Shaping a nanobody against a HicB antitoxin

The target is a HicB family antitoxin from an unclassified Mesorhizobium, part of a type II toxin-antitoxin system; the sequence here may cover just one domain. The site spans several strands and the helices and loops beside them, mixing hydrophobic side chains with polar and charged ones. The binder is a nanobody of 119 residues. Every structure and binding effect described here is computed, and none is measured.

Target sequence: MMDKTAIRLVVFKDGDHYIAQALEVDIAAQGDTPEEASRRLGIALNAEARDAKAEGRNLLDLGPAPETVRVLYEDRVVSREQKMVA

Starting nanobody: QVQLVESGGGLVQAGGSLRLSCGASGTISSALYTGWYRQASGKQRELVASILRSGSTYYADSVKGRFTISRDNAKNTVYLQMNSLKPEDTAVYYCKAGILRGGVYGPYWGQGTQVTVSS

Computed backbone of the complex, before any changes:
Amino acid sequence: MMDKTAIRLVVFKDGDHYIAQALEVDIAAQGDTPEEASRRLGIALNAEARDAKAEGRNLLDLGPAPETVRVLYEDRVVSREQKMVA
Amino acid sequence: QVQLVESGGGLVQAGGSLRLSCGASGTISSALYTGWYRQASGKQRELVASILRSGSTYYADSVKGRFTISRDNAKNTVYLQMNSLKPEDTAVYYCKAGILRGGVYGPYWGQGTQVTVSS
């Protein structure tokens, strides 16, 4: 039985850093490169999924990223990715 | 645990003004976003205004020209200046921010502050 959730993310530039923001869950991570930000986000998503399961919550209960973050950063997006979260 | 604290709500006559404040025990000044939401009795919570770390702002159409969101990094506080208040602005106002904790940005909500505008 596969207990995985597909989570889309956008990576955008913010000053001298990159932010990877998950869309279906309002979690983000920062890195010095897009790849580092995305990797750190993956770690954070898996950790939150584990904590939610242990507490009897759904990962998605945290709620989605605010649409204004997506809309207002649209011109700074450098990649769009998807991660499978256990 | 990070908690956001709203202040500045109260009772005001139509046409009046209030300034709401949102502070945190953590660093709200570096939050990815800070937004003000409101919920009138019997209605869904709606976004009123937002300010991103970049300084970009958003306003709901119903408040444009009357409300102004701003951030004071030195005081670690985000403000909502509400002018020309109308009875339909009556609601509980909530602050929400994307705050860094344990290396991860996630959402935090305040407890809310009541704004009541009498006709």

Numbering runs sequentially along each chain, with no antibody scheme. At the start, the binder's CDR1 loop meets target I19, D26, P66 and V69. CDR2 lies against the helical stretch from target T68 to Y73, and reaches D14 and Q30. CDR3 pairs its backbone with target A28 and also touches D26, Q30, A44 and L62. Each design mutates the baseline, the best binder so far, and is compared with it.

1. Problem: Is L32T, in CDR1, predicted to be favourable or unfavourable for binding? Solution: Strongly unfavourable. The leucine rests against I19 on a target strand, whereas threonine loses that contact and only grazes target Y73. The shorter, more polar side chain probably leaves a hydrophobic patch uncovered. L32 stays.

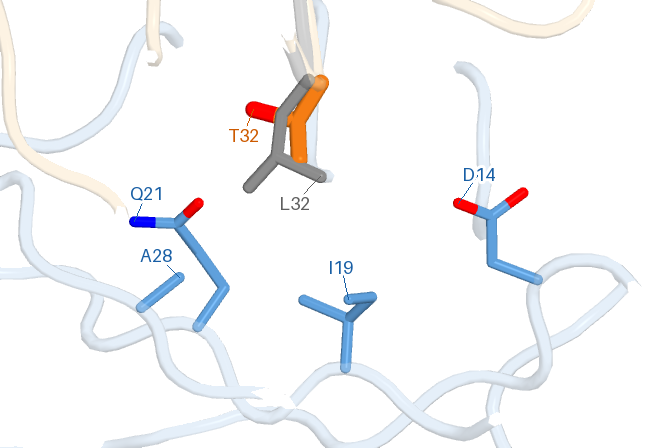
L32T near target I19, Q21 and A28, with the old side chain in gray, the new one in orange and target residues in blue. Each close-up shows one of several predicted models, with close polar atoms joined by dashes; some don't hold up in repeat predictions, and the text doesn't count them.

2. Problem: Is the CDR3 variant G103N predicted to improve on the baseline? Solution: Yes, it is an improvement. Glycine has no lasting contact here. Asparagine forms a backbone-to-backbone hydrogen bond with target Q30, lies against Q30 and R40, and hydrogen-bonds to R40. Binder L100 also gains contact with Q30, and binder Y105 with target I19 and A29, suggesting that the loop settles along the strand. G103N joins the baseline.

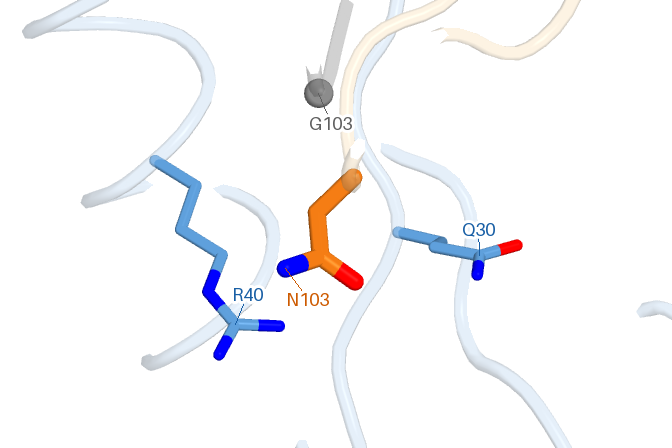
G103N beside target Q30 and R40.

3. Problem: Which way does predicted affinity move with L32D+S54D, in CDR1 and CDR2? Solution: Sharply downward. Binder D54 forms a salt bridge with target R76, which serine only brushes, but binder D32 gives up the contact with target I19. A charge beside that hydrophobic residue is a plausible cause, although the mutations are not tested separately. Neither is kept.

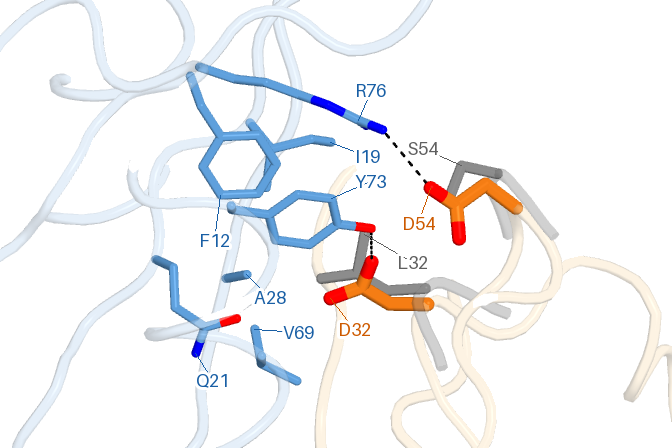
L32D+S54D among target I19, Q21, Y73 and R76.

4. Problem: Is V104I, in CDR3, expected to help or hinder binding? Solution: Neither; it looks neutral. Valine touches A44 on a target helix, and the slightly longer isoleucine also reaches target A29 and R40. There seems to be room for the extra carbon but little reward for it. V104 remains.

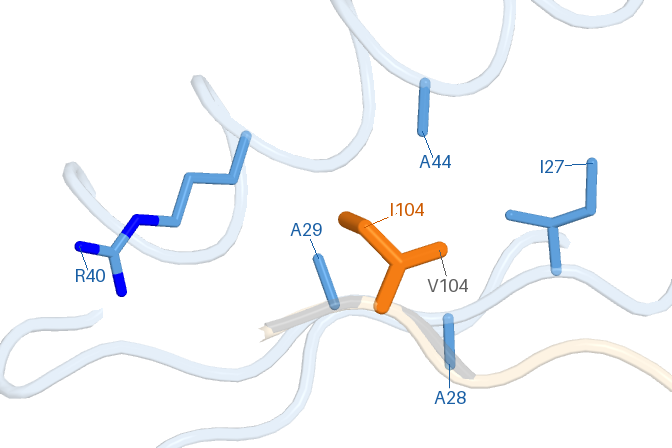
V104I near target A29, R40 and A44.

5. Problem: Does N103T, in CDR3, come out ahead of the baseline in the prediction? Solution: No, they are roughly equal. Threonine keeps the backbone bond with target Q30 and still leans on R40, but loses the hydrogen bond to R40 and the snug fit against Q30. Those lost contacts therefore appear dispensable. The baseline keeps N103.

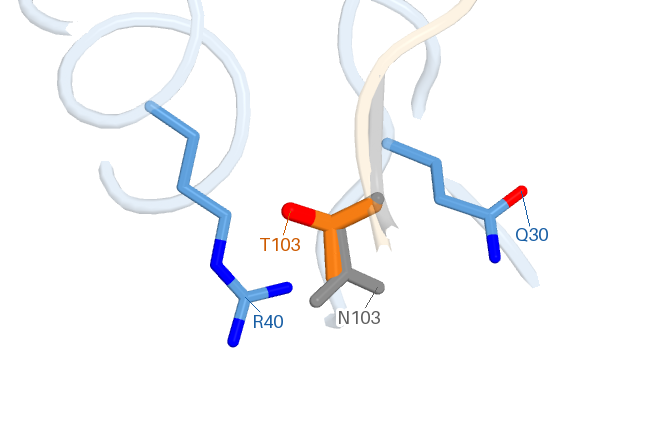
N103T beside target Q30 and R40.

6. Problem: In which direction does S50K, in CDR2, move the computed affinity? Solution: Steeply downward. Both serine and lysine hydrogen-bond to target T68, but with lysine, binder Y33 parts from target V69 and binder P107 from target L62. The long, charged side chain may be hard to accommodate without disturbing the other loops. S50 stays.

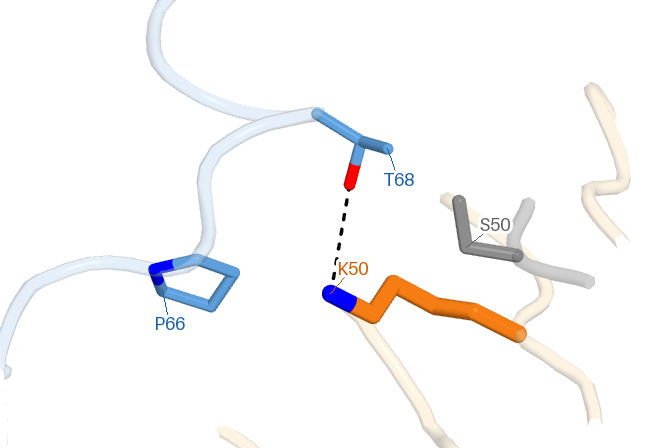
S50K near target P66 and T68.

7. Problem: Is Y105H, in CDR3, favourable or unfavourable for predicted binding? Solution: Unfavourable, by a wide margin. Tyrosine covers target I19, A28, A29 and Q30 and hydrogen-bonds to Q30. Histidine retains only the backbone bond with A28, and a new hydrogen bond from binder R53 to Q30 does not compensate. The smaller, more polar ring probably covers this largely hydrophobic surface poorly. The mutation is dropped.

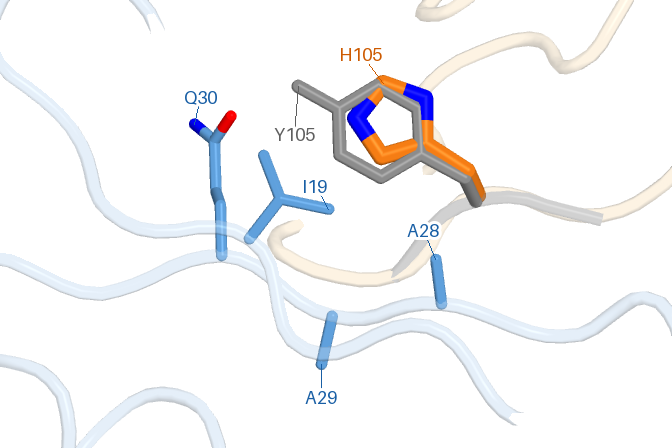
Y105H over target I19, A28, A29 and Q30.

8. Problem: Is the CDR3 variant P107Y modelled as an improvement? Solution: No, it is a long step backward. Proline nestles against target D26 and L62. Tyrosine keeps D26, reaches I27 and hydrogen-bonds to Q21, but loses L62, while binder N103 fits less closely against target Q30. Proline's compact ring and restricted backbone may help hold the loop in place. P107 is retained.

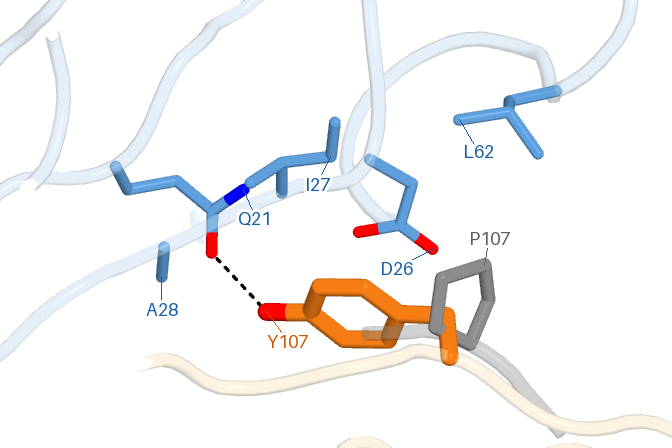
P107Y among target Q21, D26, I27 and L62.

9. Problem: Where does predicted affinity go with L32W+S54Q, in CDR1 and CDR2? Solution: Downward. Tryptophan keeps target I19 and adds F12, Q21, V69 and Y73, while glutamine hydrogen-bonds to Y73. However, binder Y33 loses target V69, and binder N103 loosens against target Q30. The large ring may displace its neighbours, though either mutation could be responsible. The baseline is unchanged.

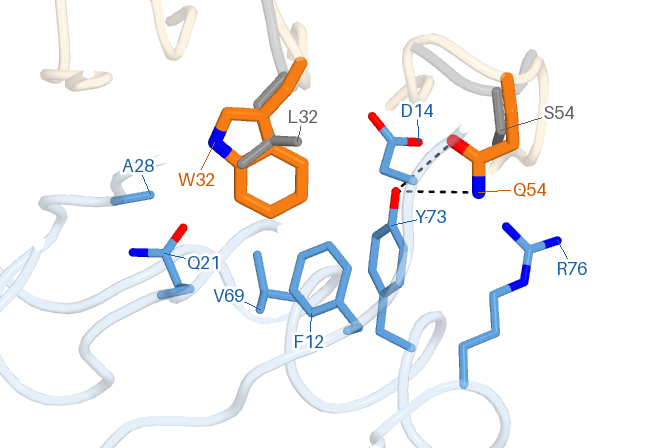
L32W+S54Q among target F12, Q21, V69 and Y73.

10. Problem: Is Y58L, in CDR2, predicted to be good or bad for binding? Solution: Good. Tyrosine touches target T68, whereas leucine sits against both E67 and T68. Binder L52 also gains contact with target T68 and V69. A smaller hydrophobic side chain seems to let CDR2 fit this helix more closely. Y58L is carried forward.

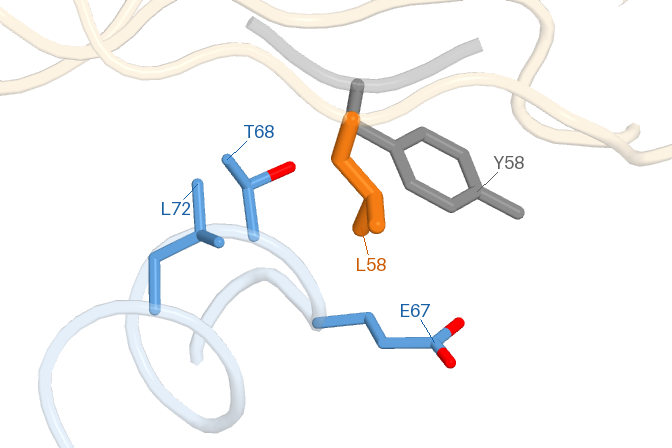
Y58L beside target E67, T68 and L72.

11. Problem: Is S50D+V104W, in CDR2 and CDR3, expected to beat the baseline? Solution: No, it is a step backward. Aspartate preserves serine's contacts with target T68, tryptophan extends from target A44 to I27 and A47, and binder R53 gains a hydrogen bond to target Q30. Yet binder Y33 and L52 both lose target V69, and binder L100 loses Q30. The new charge or the new bulk could be unsettling the fit. Both mutations are discarded.

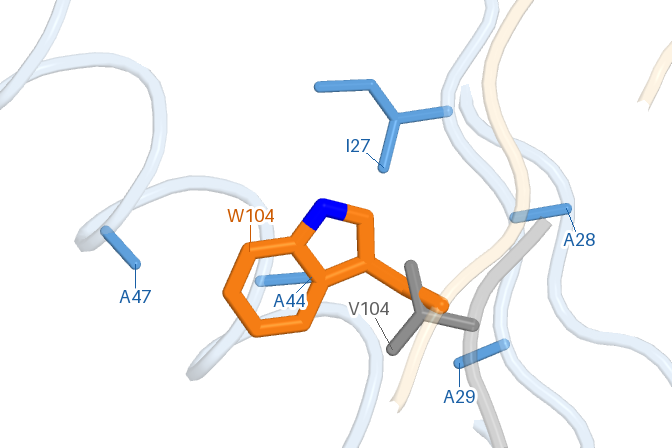
V104W near target I27, A44 and A47.

12. Problem: Which way does L100Q+P107K, both in CDR3, send the modelled affinity? Solution: Downward. Glutamine trades leucine's contact with target Q30 for hydrogen bonds to the Q30 backbone and R40. Lysine bonds to the backbone of target D26 but loses proline's fit against D26 and L62. The whole binder shifts: its L32 gains target A28, A29 and Q30, but its Y33 loses the bond to D26 and contact with P66, and its S50 loses the bond to T68. These lost anchors probably outweigh the gains. Neither mutation is adopted.

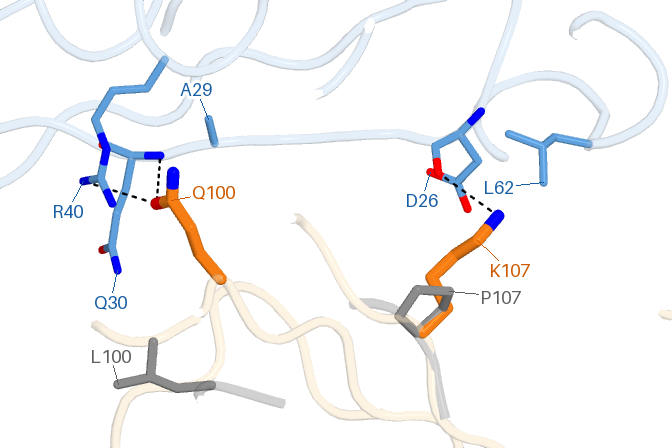
L100Q+P107K near target D26, Q30, R40 and L62, with the old binder laid onto the new pose.

13. Problem: Is L58E, in CDR2, computed to be favourable or unfavourable? Solution: Unfavourable. Glutamate keeps target T68 but loses E67, plausibly because the negative charges repel. Farther away, binder L32 loses target I19 and binder Y105 loses target A29. L58 stays.

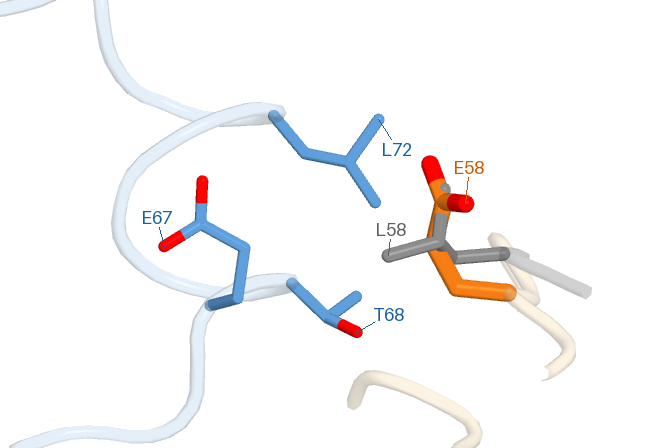
L58E beside target E67, T68 and L72.

14. Problem: Does S56G+Y105F, in CDR2 and CDR3, improve on the baseline's predicted binding? Solution: Yes, it does. Binder position 56 only skims target L72, before and after. Phenylalanine keeps tyrosine's coverage of target I19, A28, A29 and Q30 and the backbone bond with A28, giving up the hydrogen bond to Q30. Binder R53 and N103 now bond to Q30, and binder S54 to target Y73. The hydroxyl thus seems unnecessary, but the gain cannot be assigned to either mutation alone. Both enter the baseline.

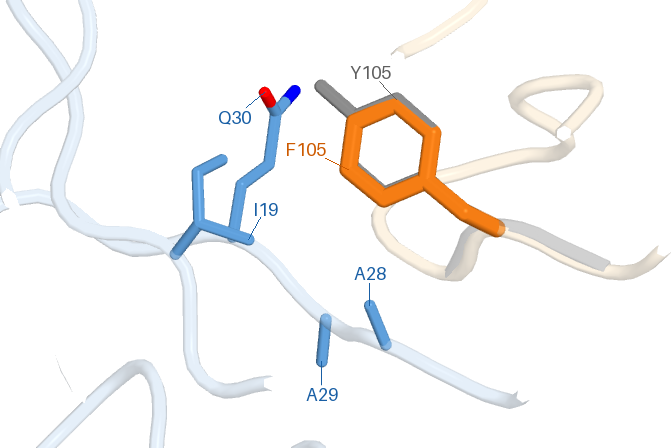
Y105F over target I19, A28, A29 and Q30.

15. Problem: In which direction does expected affinity move with N103D, in CDR3? Solution: Nowhere; it stays about level. Aspartate keeps the backbone bond with target Q30 and still lies against Q30 and R40. It exchanges asparagine's additional hydrogen bond to Q30 for a salt bridge with R40, apparently an even trade. N103 remains.

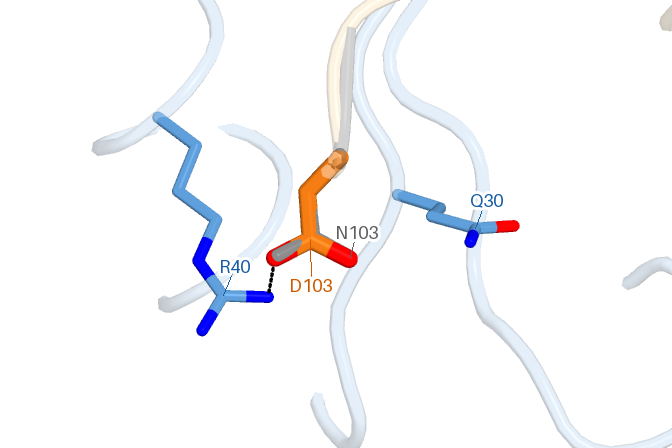
N103D beside target Q30 and R40.

16. Problem: Is G106Y, in CDR3, predicted to strengthen or weaken binding? Solution: Neither; it looks neutral. Glycine hardly meets target D26, while tyrosine rests on target I27. The ring evidently fits, but the contacts do not explain why it brings no gain. G106 stays.

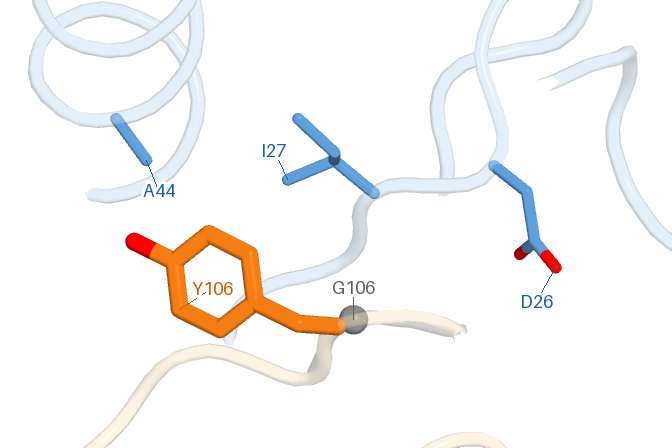
G106Y near target D26, I27 and A44.

17. Problem: Is the CDR2 variant L52V an advance on the baseline, as modelled? Solution: No, it is roughly equal. Leucine spans target T68, V69, L72 and Y73, while valine reaches only L72 and Y73. Binder S54 gains a backbone hydrogen bond and closer contact with Y73, and binder L32 picks up target F12, which may offset the loss. L52 is kept.

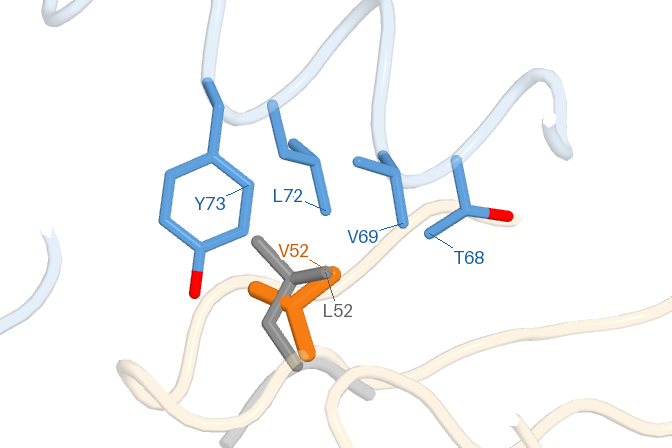
L52V against target T68, V69, L72 and Y73.

18. Problem: Which way does computed affinity go with N103W, in CDR3? Solution: It stays put. Tryptophan lies against target R40 and I43 and keeps only the backbone bond with Q30. Asparagine, threonine, aspartate and tryptophan all share that bond and a contact with R40, so these features probably matter more than the particular side chain. N103 stays.

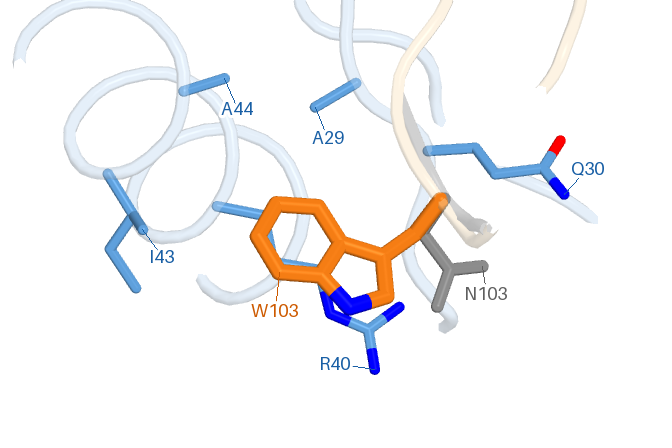
N103W near target Q30, R40 and I43.

19. Problem: Is L52Y, in CDR2, favourable or unfavourable in the prediction? Solution: Unfavourable. Tyrosine keeps leucine's contacts with target T68, V69, L72 and Y73 and adds a hydrogen bond to T68. However, binder L32 and Y33 both lose V69, and binder S50 sits less closely against T68. Since the smaller valine is tolerated, crowding by the ring is a likely explanation. L52 remains.

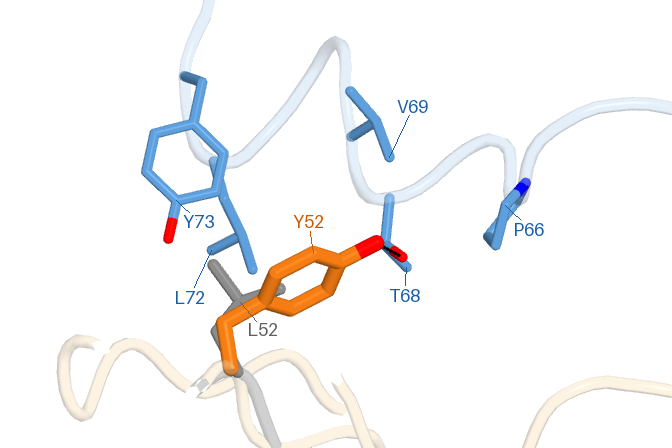
L52Y against target T68, V69, L72 and Y73.

The best binder overall is design 14, which carries S56G+Y58L+G103N+Y105F. It is predicted to bind far better than the starting nanobody, and its interface is modelled with confidence.

Final sequence: QVQLVESGGGLVQAGGSLRLSCGASGTISSALYTGWYRQASGKQRELVASILRSGGTLYADSVKGRFTISRDNAKNTVYLQMNSLKPEDTAVYYCKAGILRGNVFGPYWGQGTQVTVSS

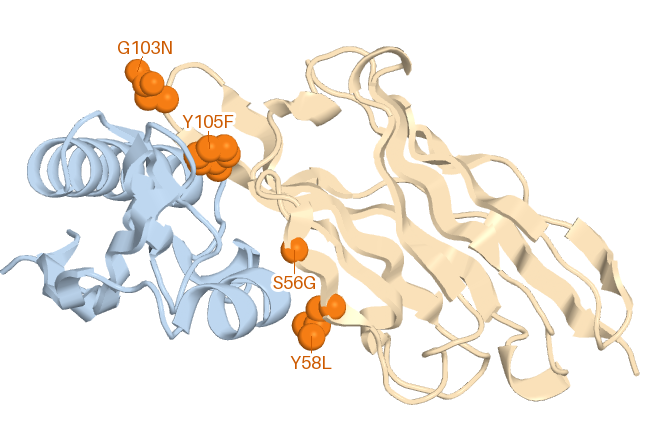
The whole final complex, with the target in pale blue, the binder in pale orange and the side chains that differ from the start as orange spheres.

What does this target want from a binder? Along its strands, the predictions favour hydrophobic cover and backbone pairing. Binder L32 covers target I19, and a phenyl ring at binder position 105 lies over I19 and A28 to Q30 while its backbone bonds to A28. Position 103 does better with asparagine than glycine, but other side chains serve about equally while pairing with Q30 and touching R40. Position 104 accepts valine or isoleucine.

Along the target's E67 to Y73 stretch, the predictions favour modest side chains: serine at binder position 50, leucine or valine at 52, and leucine at 58. P107 is worth keeping against target D26 and L62. Binder Y33 and K96 also engage D26, and R53 forms a salt bridge with target D14, although no mutation tests these residues.

The predictions argue against small polar residues at binder position 32, histidine at 105, lysine at 50, glutamate at 58, and tyrosine at 52 or 107. Extra contacts from a larger side chain are a poor guide by themselves: several designs with weaker predicted binding gain contacts locally while binder Y33 loses its hold on target V69.